Side-chain replacements in a minibinder against the endoribonuclease YoeB

The target is the endoribonuclease YoeB from Faecalicoccus, or possibly one domain of it.

Target sequence: MTRDLIKNAENEDFKDMRRYESDTEFVYEIYFSKTALEGLKQLEKLNLINQARDLLELIQKDPFAQPPQYNKLVGNLDGFYSHRINIHHRLIYKVYEEEKKIKVLQL

The starting design is a helical minibinder of 86 residues: SEKLKKKRLKQIKKILKKGMKYYVKKKKIKLSKKEQKKIIKKIYKLIKKAIYSGDENAEEILKSSDERLKEFVFDQVLLNLSLILN

In silico complex, binder last:
Amino acid sequence: MTRDLIKNAENEDFKDMRRYESDTEFVYEIYFSKTALEGLKQLEKLNLINQARDLLELIQKDPFAQPPQYNKLVGNLDGFYSHRINIHHRLIYKVYEEEKKIKVLQL
Amino acid sequence: SEKLKKKRLKQIKKILKKGMKYYVKKKKIKLSKKEQKKIIKKIYKLIKKAIYSGDENAEEILKSSDERLKEFVFDQVLLNLSLILN
Repeated sequence: MTRDLIKNAENEDFKDMRRYESDTEFVYEIYFSKTALEGLKQLEKLNLINQARDLLELIQKDPFAQPPQYNKLVGNLDGFYSHRINIHHRLIYKVYEEEKKIKVLQL
Repeated sequence: SEKLKKKRLKQIKKILKKGMKYYVKKKKIKLSKKEQKKIIKKIYKLIKKAIYSGDENAEEILKSSDERLKEFVFDQVLLNLSLILN
């Protein structure tokens, strides 16, 4: 049984992923991995869903916008981005610039 | 400057150890101390390579606050551990 949740999420086909539905204009279409959807349920229970939504709306328009500060990872994690929701929770995503799509890998 | 790079790399090595200890405990990860040291060395080499290659992101991190550096290094540890826990 594999425990590499981020690599599994990275490898999910967009066709099998749930799309983020937003009322606002956007540049990037956001897709959620199965792991990310489970994370959304937990954030809702912790009353943190609005913080996550604010970040999703931000990156949907511009995944490289600052502030708030994101971390662009290096080396073997090149191409992954991390936004802080709070001290314990991160929005982890990968940007597909040519396709104008974002995979949310973990919440 | 070369003095700044050397200073920050020493800080990064210390922070990597702290981040590993923090996330292994927090996430209840089963890794031997030998395996933890191996992962720390891997991450350190990758960050060092980025710094000396002139990566714009790495240069910004070098000049950032100690808190910003800590956050960056902790994220590198967290995500590298997530890759191994497959």

The site centres on a target loop running from Gln69 to Leu77, which presents both polar groups and aliphatic side chains, together with the target's nearby His88, Arg90 and Ile92. In the starting model, the binder's fourth helix supplies most of the contacts. All structures and effects on binding described here come from computation, and none has been measured. Each variant is built on the working design, meaning the best one so far, and compared with it.

1. The first variant combines L46M in helix 2 with R68V and F72H in helix 4, and predicted affinity decreases. In the starting design, Leu46 lies against target Gly75 and Asn76, Arg68 hydrogen-bonds to target Asn71 and the Tyr70 backbone, and Phe72 covers target Asn71 and Val74. The variant cannot be placed reliably on the target. A valine side chain cannot make arginine's hydrogen bonds, but any of the replacements could be responsible.

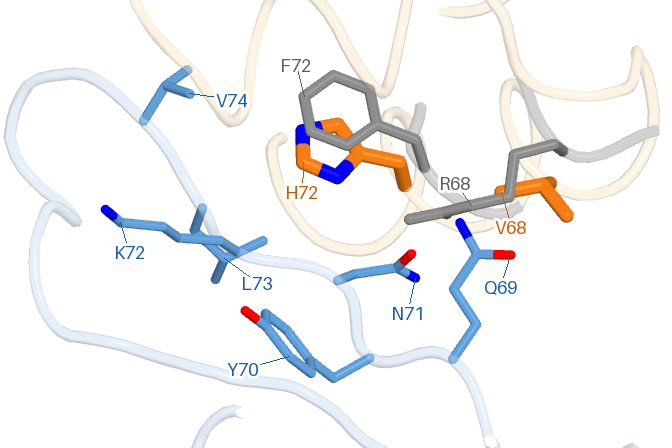
F72H and R68V beside target Gln69 to Val74, with old side chains in gray, new ones in orange and target residues in blue. Throughout, dashed lines are the polar contacts of just the one model drawn; the description keeps to bonds found in a majority of the models.

2. N57F, in helix 3, has a positive predicted effect and enters the working design. Asn57 touched only target Lys72, hydrogen-bonding to its backbone, whereas the phenyl ring spreads over target Tyr70, Asn71 and Lys72. The binder shifts, bringing its Ile47 onto target Val74 and its Gln76 into a hydrogen bond with the Lys72 backbone, while giving up some contacts with target Asn76 and Leu77. The broader packing and new seating probably outweigh those losses.

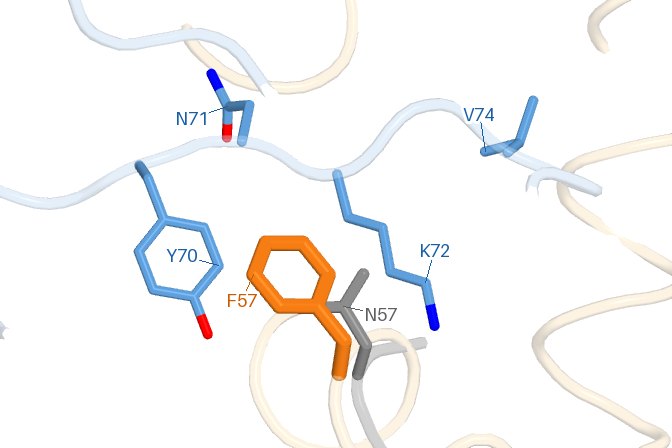
N57F with target Tyr70, Asn71, Lys72 and Val74.

3. With F72Y in helix 4, predicted affinity increases, and the tyrosine is kept. Phe72 rested on target Val74, while Tyr72 only grazes target Asn71, Lys72 and Val74, so its own contacts explain little. The benefit may be indirect: binder Glu71 gains a hydrogen bond to target Asn71, and binder Asn80 gains one to the Val74 backbone, although binder Ile47 leaves Val74.

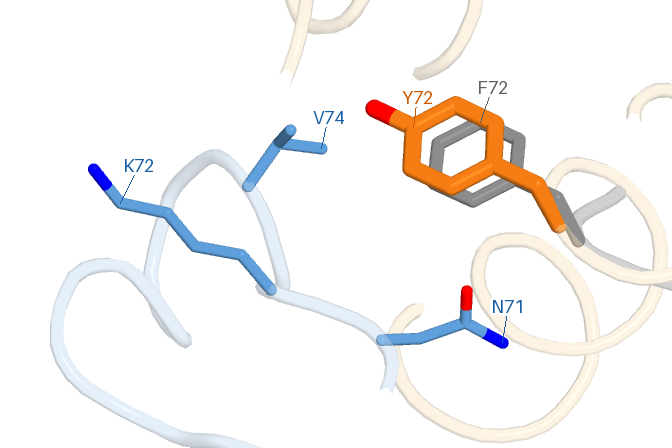
F72Y with target Asn71, Lys72 and Val74.

4. D55Q, Q76D and S82F together have a strongly negative predicted effect. In the working design, the loop residue Asp55 forms a salt bridge with target Lys72, and Gln76 in helix 4 hydrogen-bonds to the target backbone at Lys72 and Val74. Binder Ser82 has no stable contact. No dependable complex emerges, plausibly because Gln55 lacks the charge and Asp76 is shorter and has no side-chain donor.

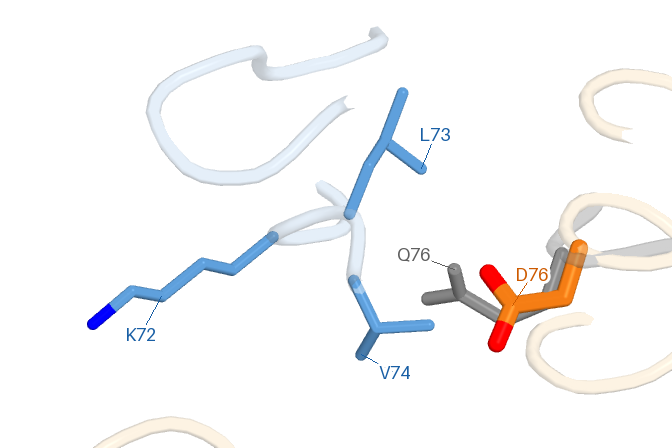
Q76D near target Lys72, Leu73 and Val74, with the variant superimposed on the earlier design's pose.

5. N86E, at the binder's C-terminus, leaves predicted affinity essentially unchanged and is not adopted. Both residues hydrogen-bond to target Arg3 through their own backbone, which may be why the added charge matters little.

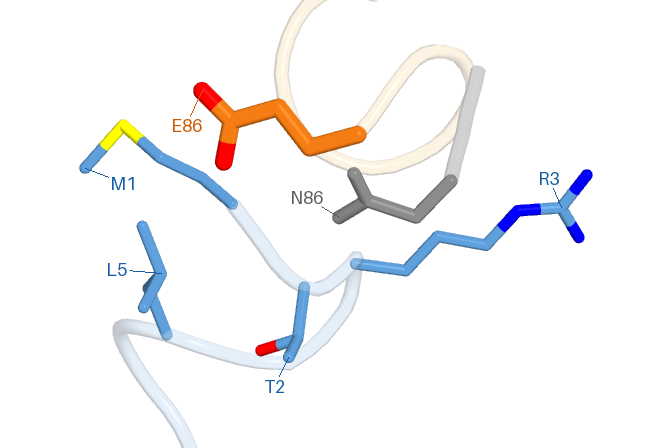
N86E near target Met1, Thr2, Arg3 and Leu5, with the old binder superimposed on the new pose.

6. The predicted effect of G19E, L46M and I47L is positive, and all three are carried forward. In helix 2, Leu47 settles against target Val74, which Ile47 only brushed, and Met46 touches target Gly75, where Leu46 touched both Val74 and Gly75. Binder Leu78 also gains contact with target Arg90. Position 19, in helix 1, has no lasting target contact before or after. A better hydrophobic fit around Val74 is a reasonable guess, but no single replacement can take the credit.

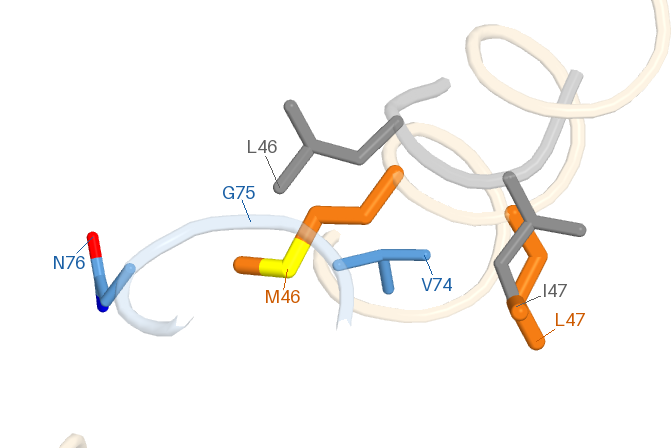
L46M and I47L with target Val74, Gly75 and Asn76.

7. A58L, in helix 3, decreases predicted affinity. Ala58 made no regular contact, and the leucine only just reaches target Val74. Hydrogen bonds appear elsewhere, but binder Gln76 loses its packing against Val74 and its bonds to the target backbone. The extra bulk seems to disturb a more valuable interaction than any it brings.

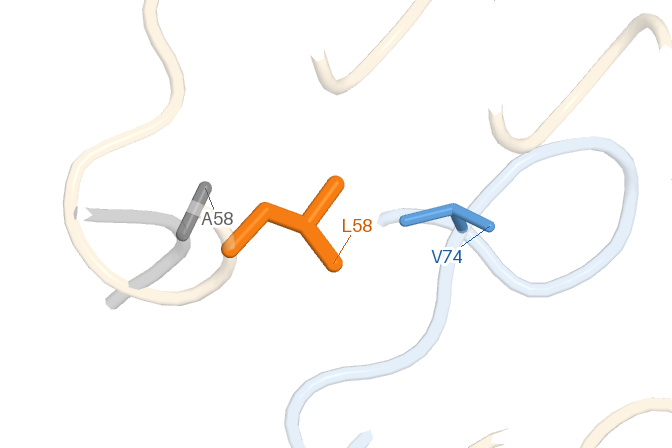
A58L beside target Val74.

8. Predicted affinity decreases sharply with Y72A. In the working design Tyr72 now leans on target Asn71, and cutting it back to a methyl group leaves the binding mode uncertain. That is a large cost for a modest contact, suggesting that the ring also supports the neighbouring interface residues.

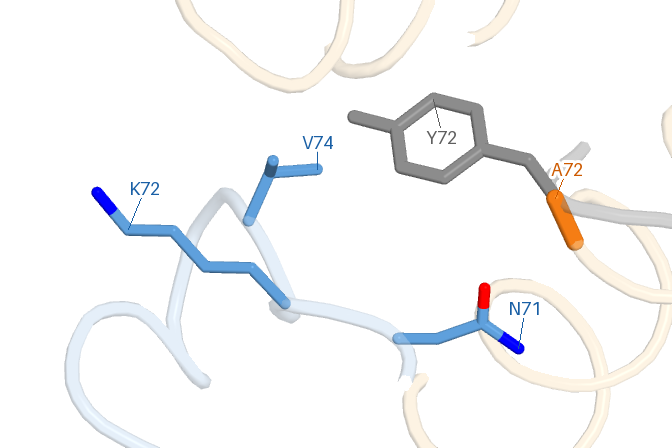
Y72A with target Asn71, Lys72 and Val74.

9. For L47W, E71S and N86Y, the predicted effect is strongly negative. Locally little looks amiss: Trp47 still meets target Val74, Ser71 still hydrogen-bonds to target Asn71, and Tyr86 finds target Leu5. However, binder Asp55 loses its salt bridge, and binder Phe57 leaves target Tyr70 and Asn71 while picking up Val74. These secondary changes may explain the result, though which replacement causes them is unresolved.

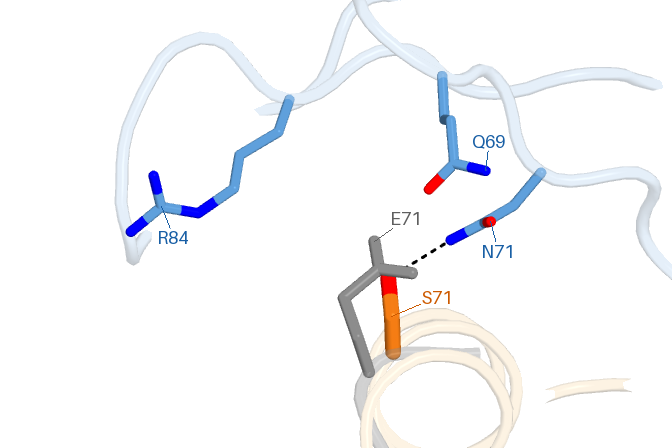
E71S with target Gln69, Asn71 and Arg84.

10. Combining M46E, L47Y and Q76Y greatly decreases predicted affinity. Met46, Leu47 and Gln76 all met the target loop around Val74 and Gly75, and the variant yields no trustworthy arrangement. A charge and two large rings may be too much for this close-fitting patch, particularly with the glutamine amide gone.

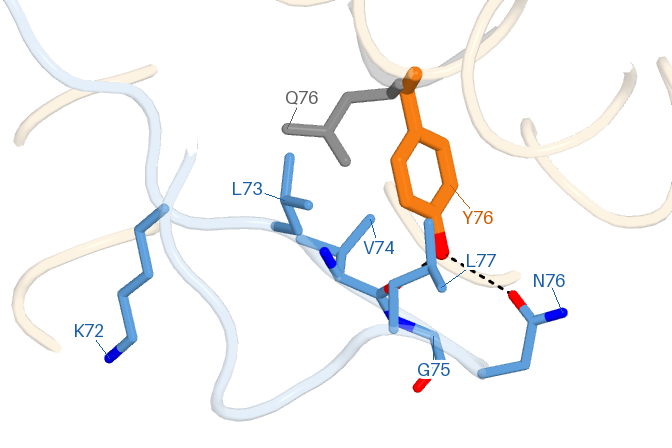
Q76Y with the target loop from Lys72 to Leu77.

11. F57W has a large negative predicted effect. Tryptophan covers the same target residues as phenylalanine, Tyr70 through Lys72, and the only loss is the contact between binder Tyr72 and target Asn71. The larger indole may crowd this region, but the contacts do not account for the size of the drop.

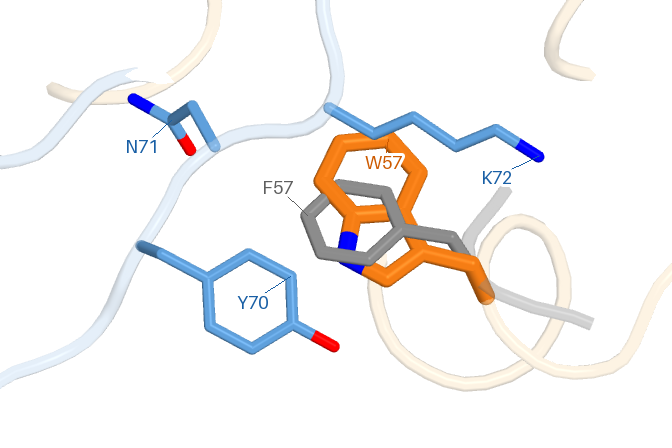
F57W with target Tyr70, Asn71 and Lys72.

12. D75S, in helix 4, increases predicted affinity, and this variant becomes the working design. Asp75 had a hydrogen bond to target Asn71 and a salt bridge to target Arg90; serine hydrogen-bonds to both. Elsewhere, binder Glu60 gains a hydrogen bond to target Gln66, and binder Phe74 and Leu78 reach target Ile87 and His88, respectively. The smaller side chain perhaps lets the surfaces close up. A salt bridge also need not beat a neutral hydrogen bond, since stripping water from charges is costly.

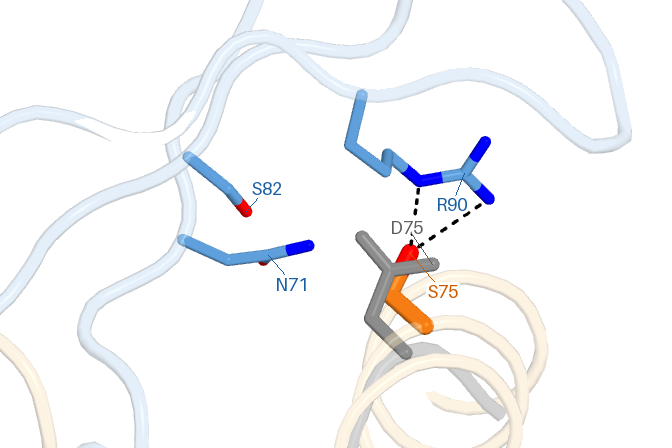
D75S with target Asn71, Ser82 and Arg90.

13. With D55N, E60F and Q76V, predicted affinity decreases steeply. The replacements remove the charge that paired with target Lys72, the carboxylate that bonded to target Gln66, and the amide that held the target loop's backbone. No convincing complex is obtained, and the share of each loss is unknown.

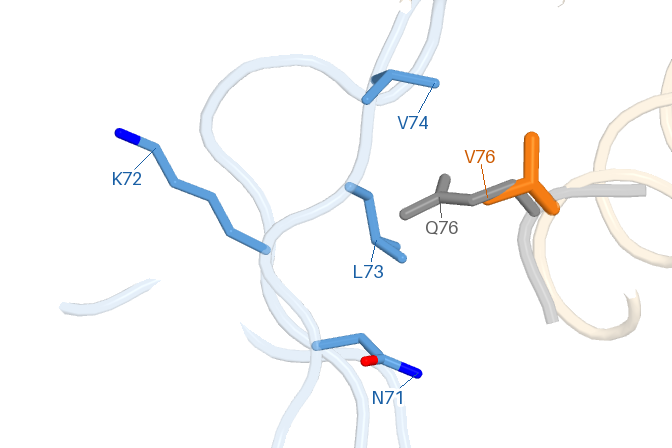
Q76V near target Asn71 to Val74, with the variant overlaid on the earlier design's pose.

14. The predicted effect of E71D, in helix 4, is negative. Both acids hydrogen-bond to target Asn71, so the contacts offer no explanation. Aspartate, one methylene shorter, may make the bond with poorer geometry, and it is generally less favourable in a helix.

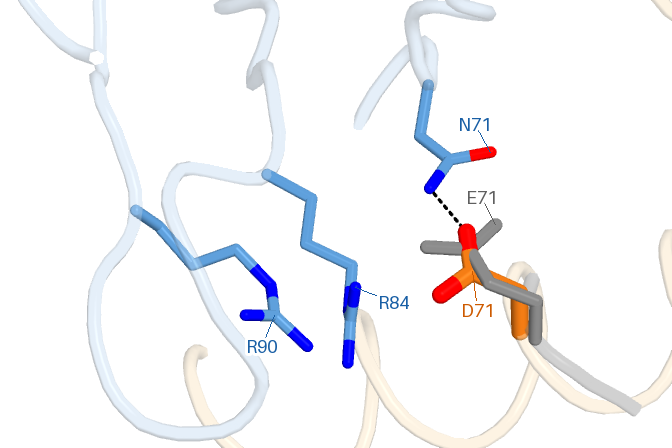
E71D with target Asn71, Arg84 and Arg90.

15. A variant carrying E60Y, Q76V and L83V shows a large decrease in predicted affinity. Besides altering the hydrogen-bonding residues Glu60 and Gln76, it shortens binder Leu83, which sat against target Leu77. Its position on the target is poorly defined. Lost polar contacts and the addition of two β-branched residues to helix 4 could both contribute.

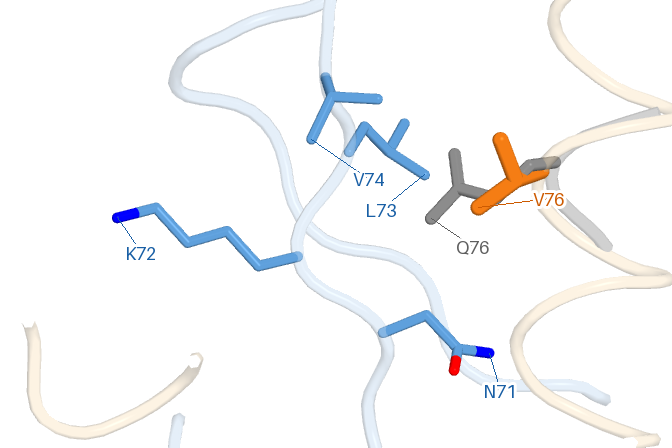
Q76V with target Asn71, Lys72, Leu73 and Val74.

16. Y23R, E60I and L78V give a strongly negative predicted effect. Beforehand, Tyr23 in helix 1 skimmed target His88, Glu60 bonded to target Gln66, and Leu78 lay against target His88 and Arg90. With no reliable model of the variant, we can only suspect that valine falls short, that the Gln66 bond is missed, or that arginine is unwelcome near this basic patch.

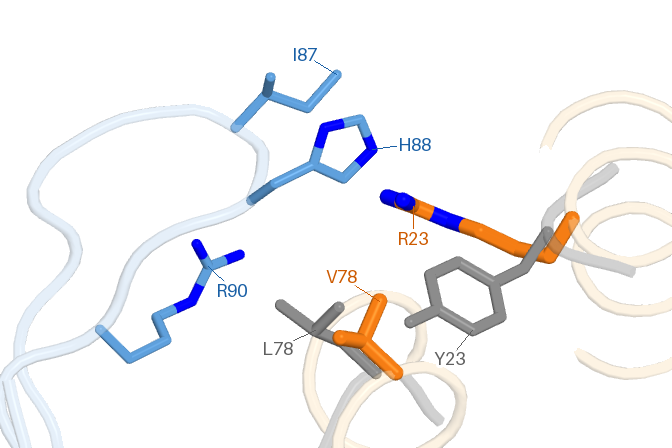
L78V and Y23R near target Ile87, His88 and Arg90, with the variant overlaid on the earlier design's pose.

17. F57N restores the starting residue, and predicted affinity decreases greatly. Where the ring spanned target Tyr70 to Lys72, asparagine touches only Val74. The binder shifts and finds new polar contacts, including a salt bridge from its Glu71 to target Arg84, but its Asp55 and Glu60 lose their partners. This supports the idea that Phe57 helps set the binder's orientation.

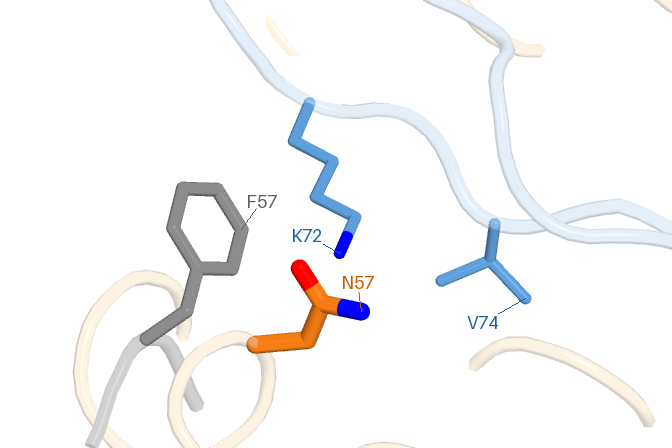
F57N near target Lys72 and Val74, with the old binder overlaid on the new pose.

18. For S75W, the predicted effect is negative and large. The serine hydroxyl bonded to target Asn71 and Arg90, and with tryptophan no credible placement is found. Since serine also outperforms aspartate, space here is probably tight.

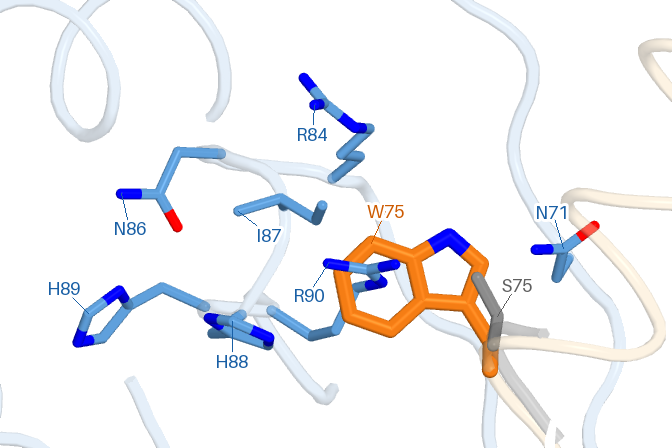
S75W near target Asn71, Arg84 and Asn86 to Arg90, with the variant superimposed on the earlier design's pose.

19. F74M, in helix 4, decreases predicted affinity. Phe74 rested against target Ile87, whereas methionine finds no consistent partner. Binder Leu78 and Leu79 also lose contact with target His88 and Ile92, respectively, so the rigid ring may steady this edge of the interface better than a flexible chain does.

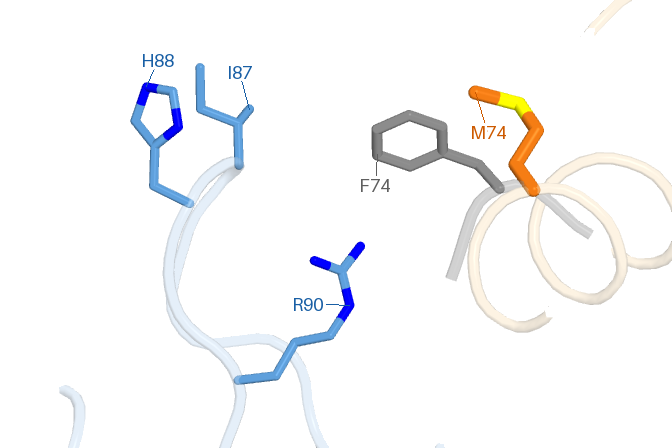
F74M with target Ile87, His88 and Arg90.

The best design overall is variant 12, which carries G19E, L46M, I47L, N57F, F72Y and D75S. Its predicted affinity is far higher than that of the starting design, and its interface is modelled with confidence.

Final sequence: SEKLKKKRLKQIKKILKKEMKYYVKKKKIKLSKKEQKKIIKKIYKMLKKAIYSGDEFAEEILKSSDERLKEYVFSQVLLNLSLILN

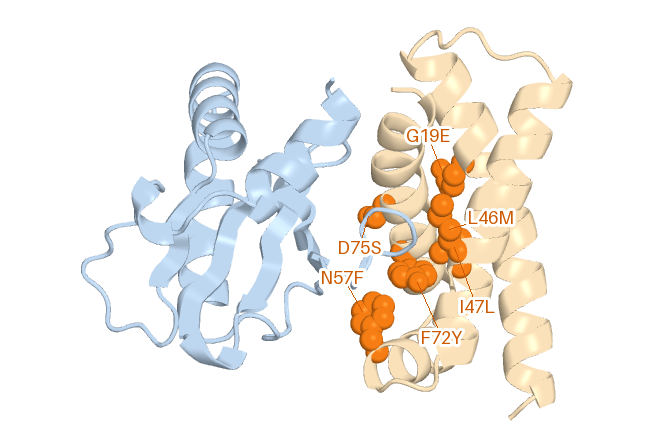
The whole final complex, with the target in pale blue, the binder in pale orange and the side chains that differ from the start as orange spheres.

The predictions favour a binder that holds the target's Tyr70 to Gly75 stretch with both packing and hydrogen bonds. Single replacements give the clearest preferences: phenylalanine at binder position 57, over both asparagine and tryptophan; an aromatic ring at 72, preferably tyrosine; a small polar serine at 75; glutamate over aspartate at 71; and phenylalanine at 74, facing target Ile87.

The modelled interface also uses the binder's Gln76, Asn80 and Arg68 to bond to the target loop's backbone, its acidic Asp55 and Glu60 to meet target Lys72 and Gln66, and its Met46, Leu47, Leu78, Leu79 and Leu83 for nonpolar packing. The evidence for these is less direct. Every variant lacking Gln76 fares far worse, for instance, but each carries other replacements too. The predictions argue against added bulk at binder positions 57, 58 and 75, against removing the rings at 57, 72 and 74, and against changes that cost the backbone hydrogen bonds made by Gln76 or the salt bridge made by Asp55.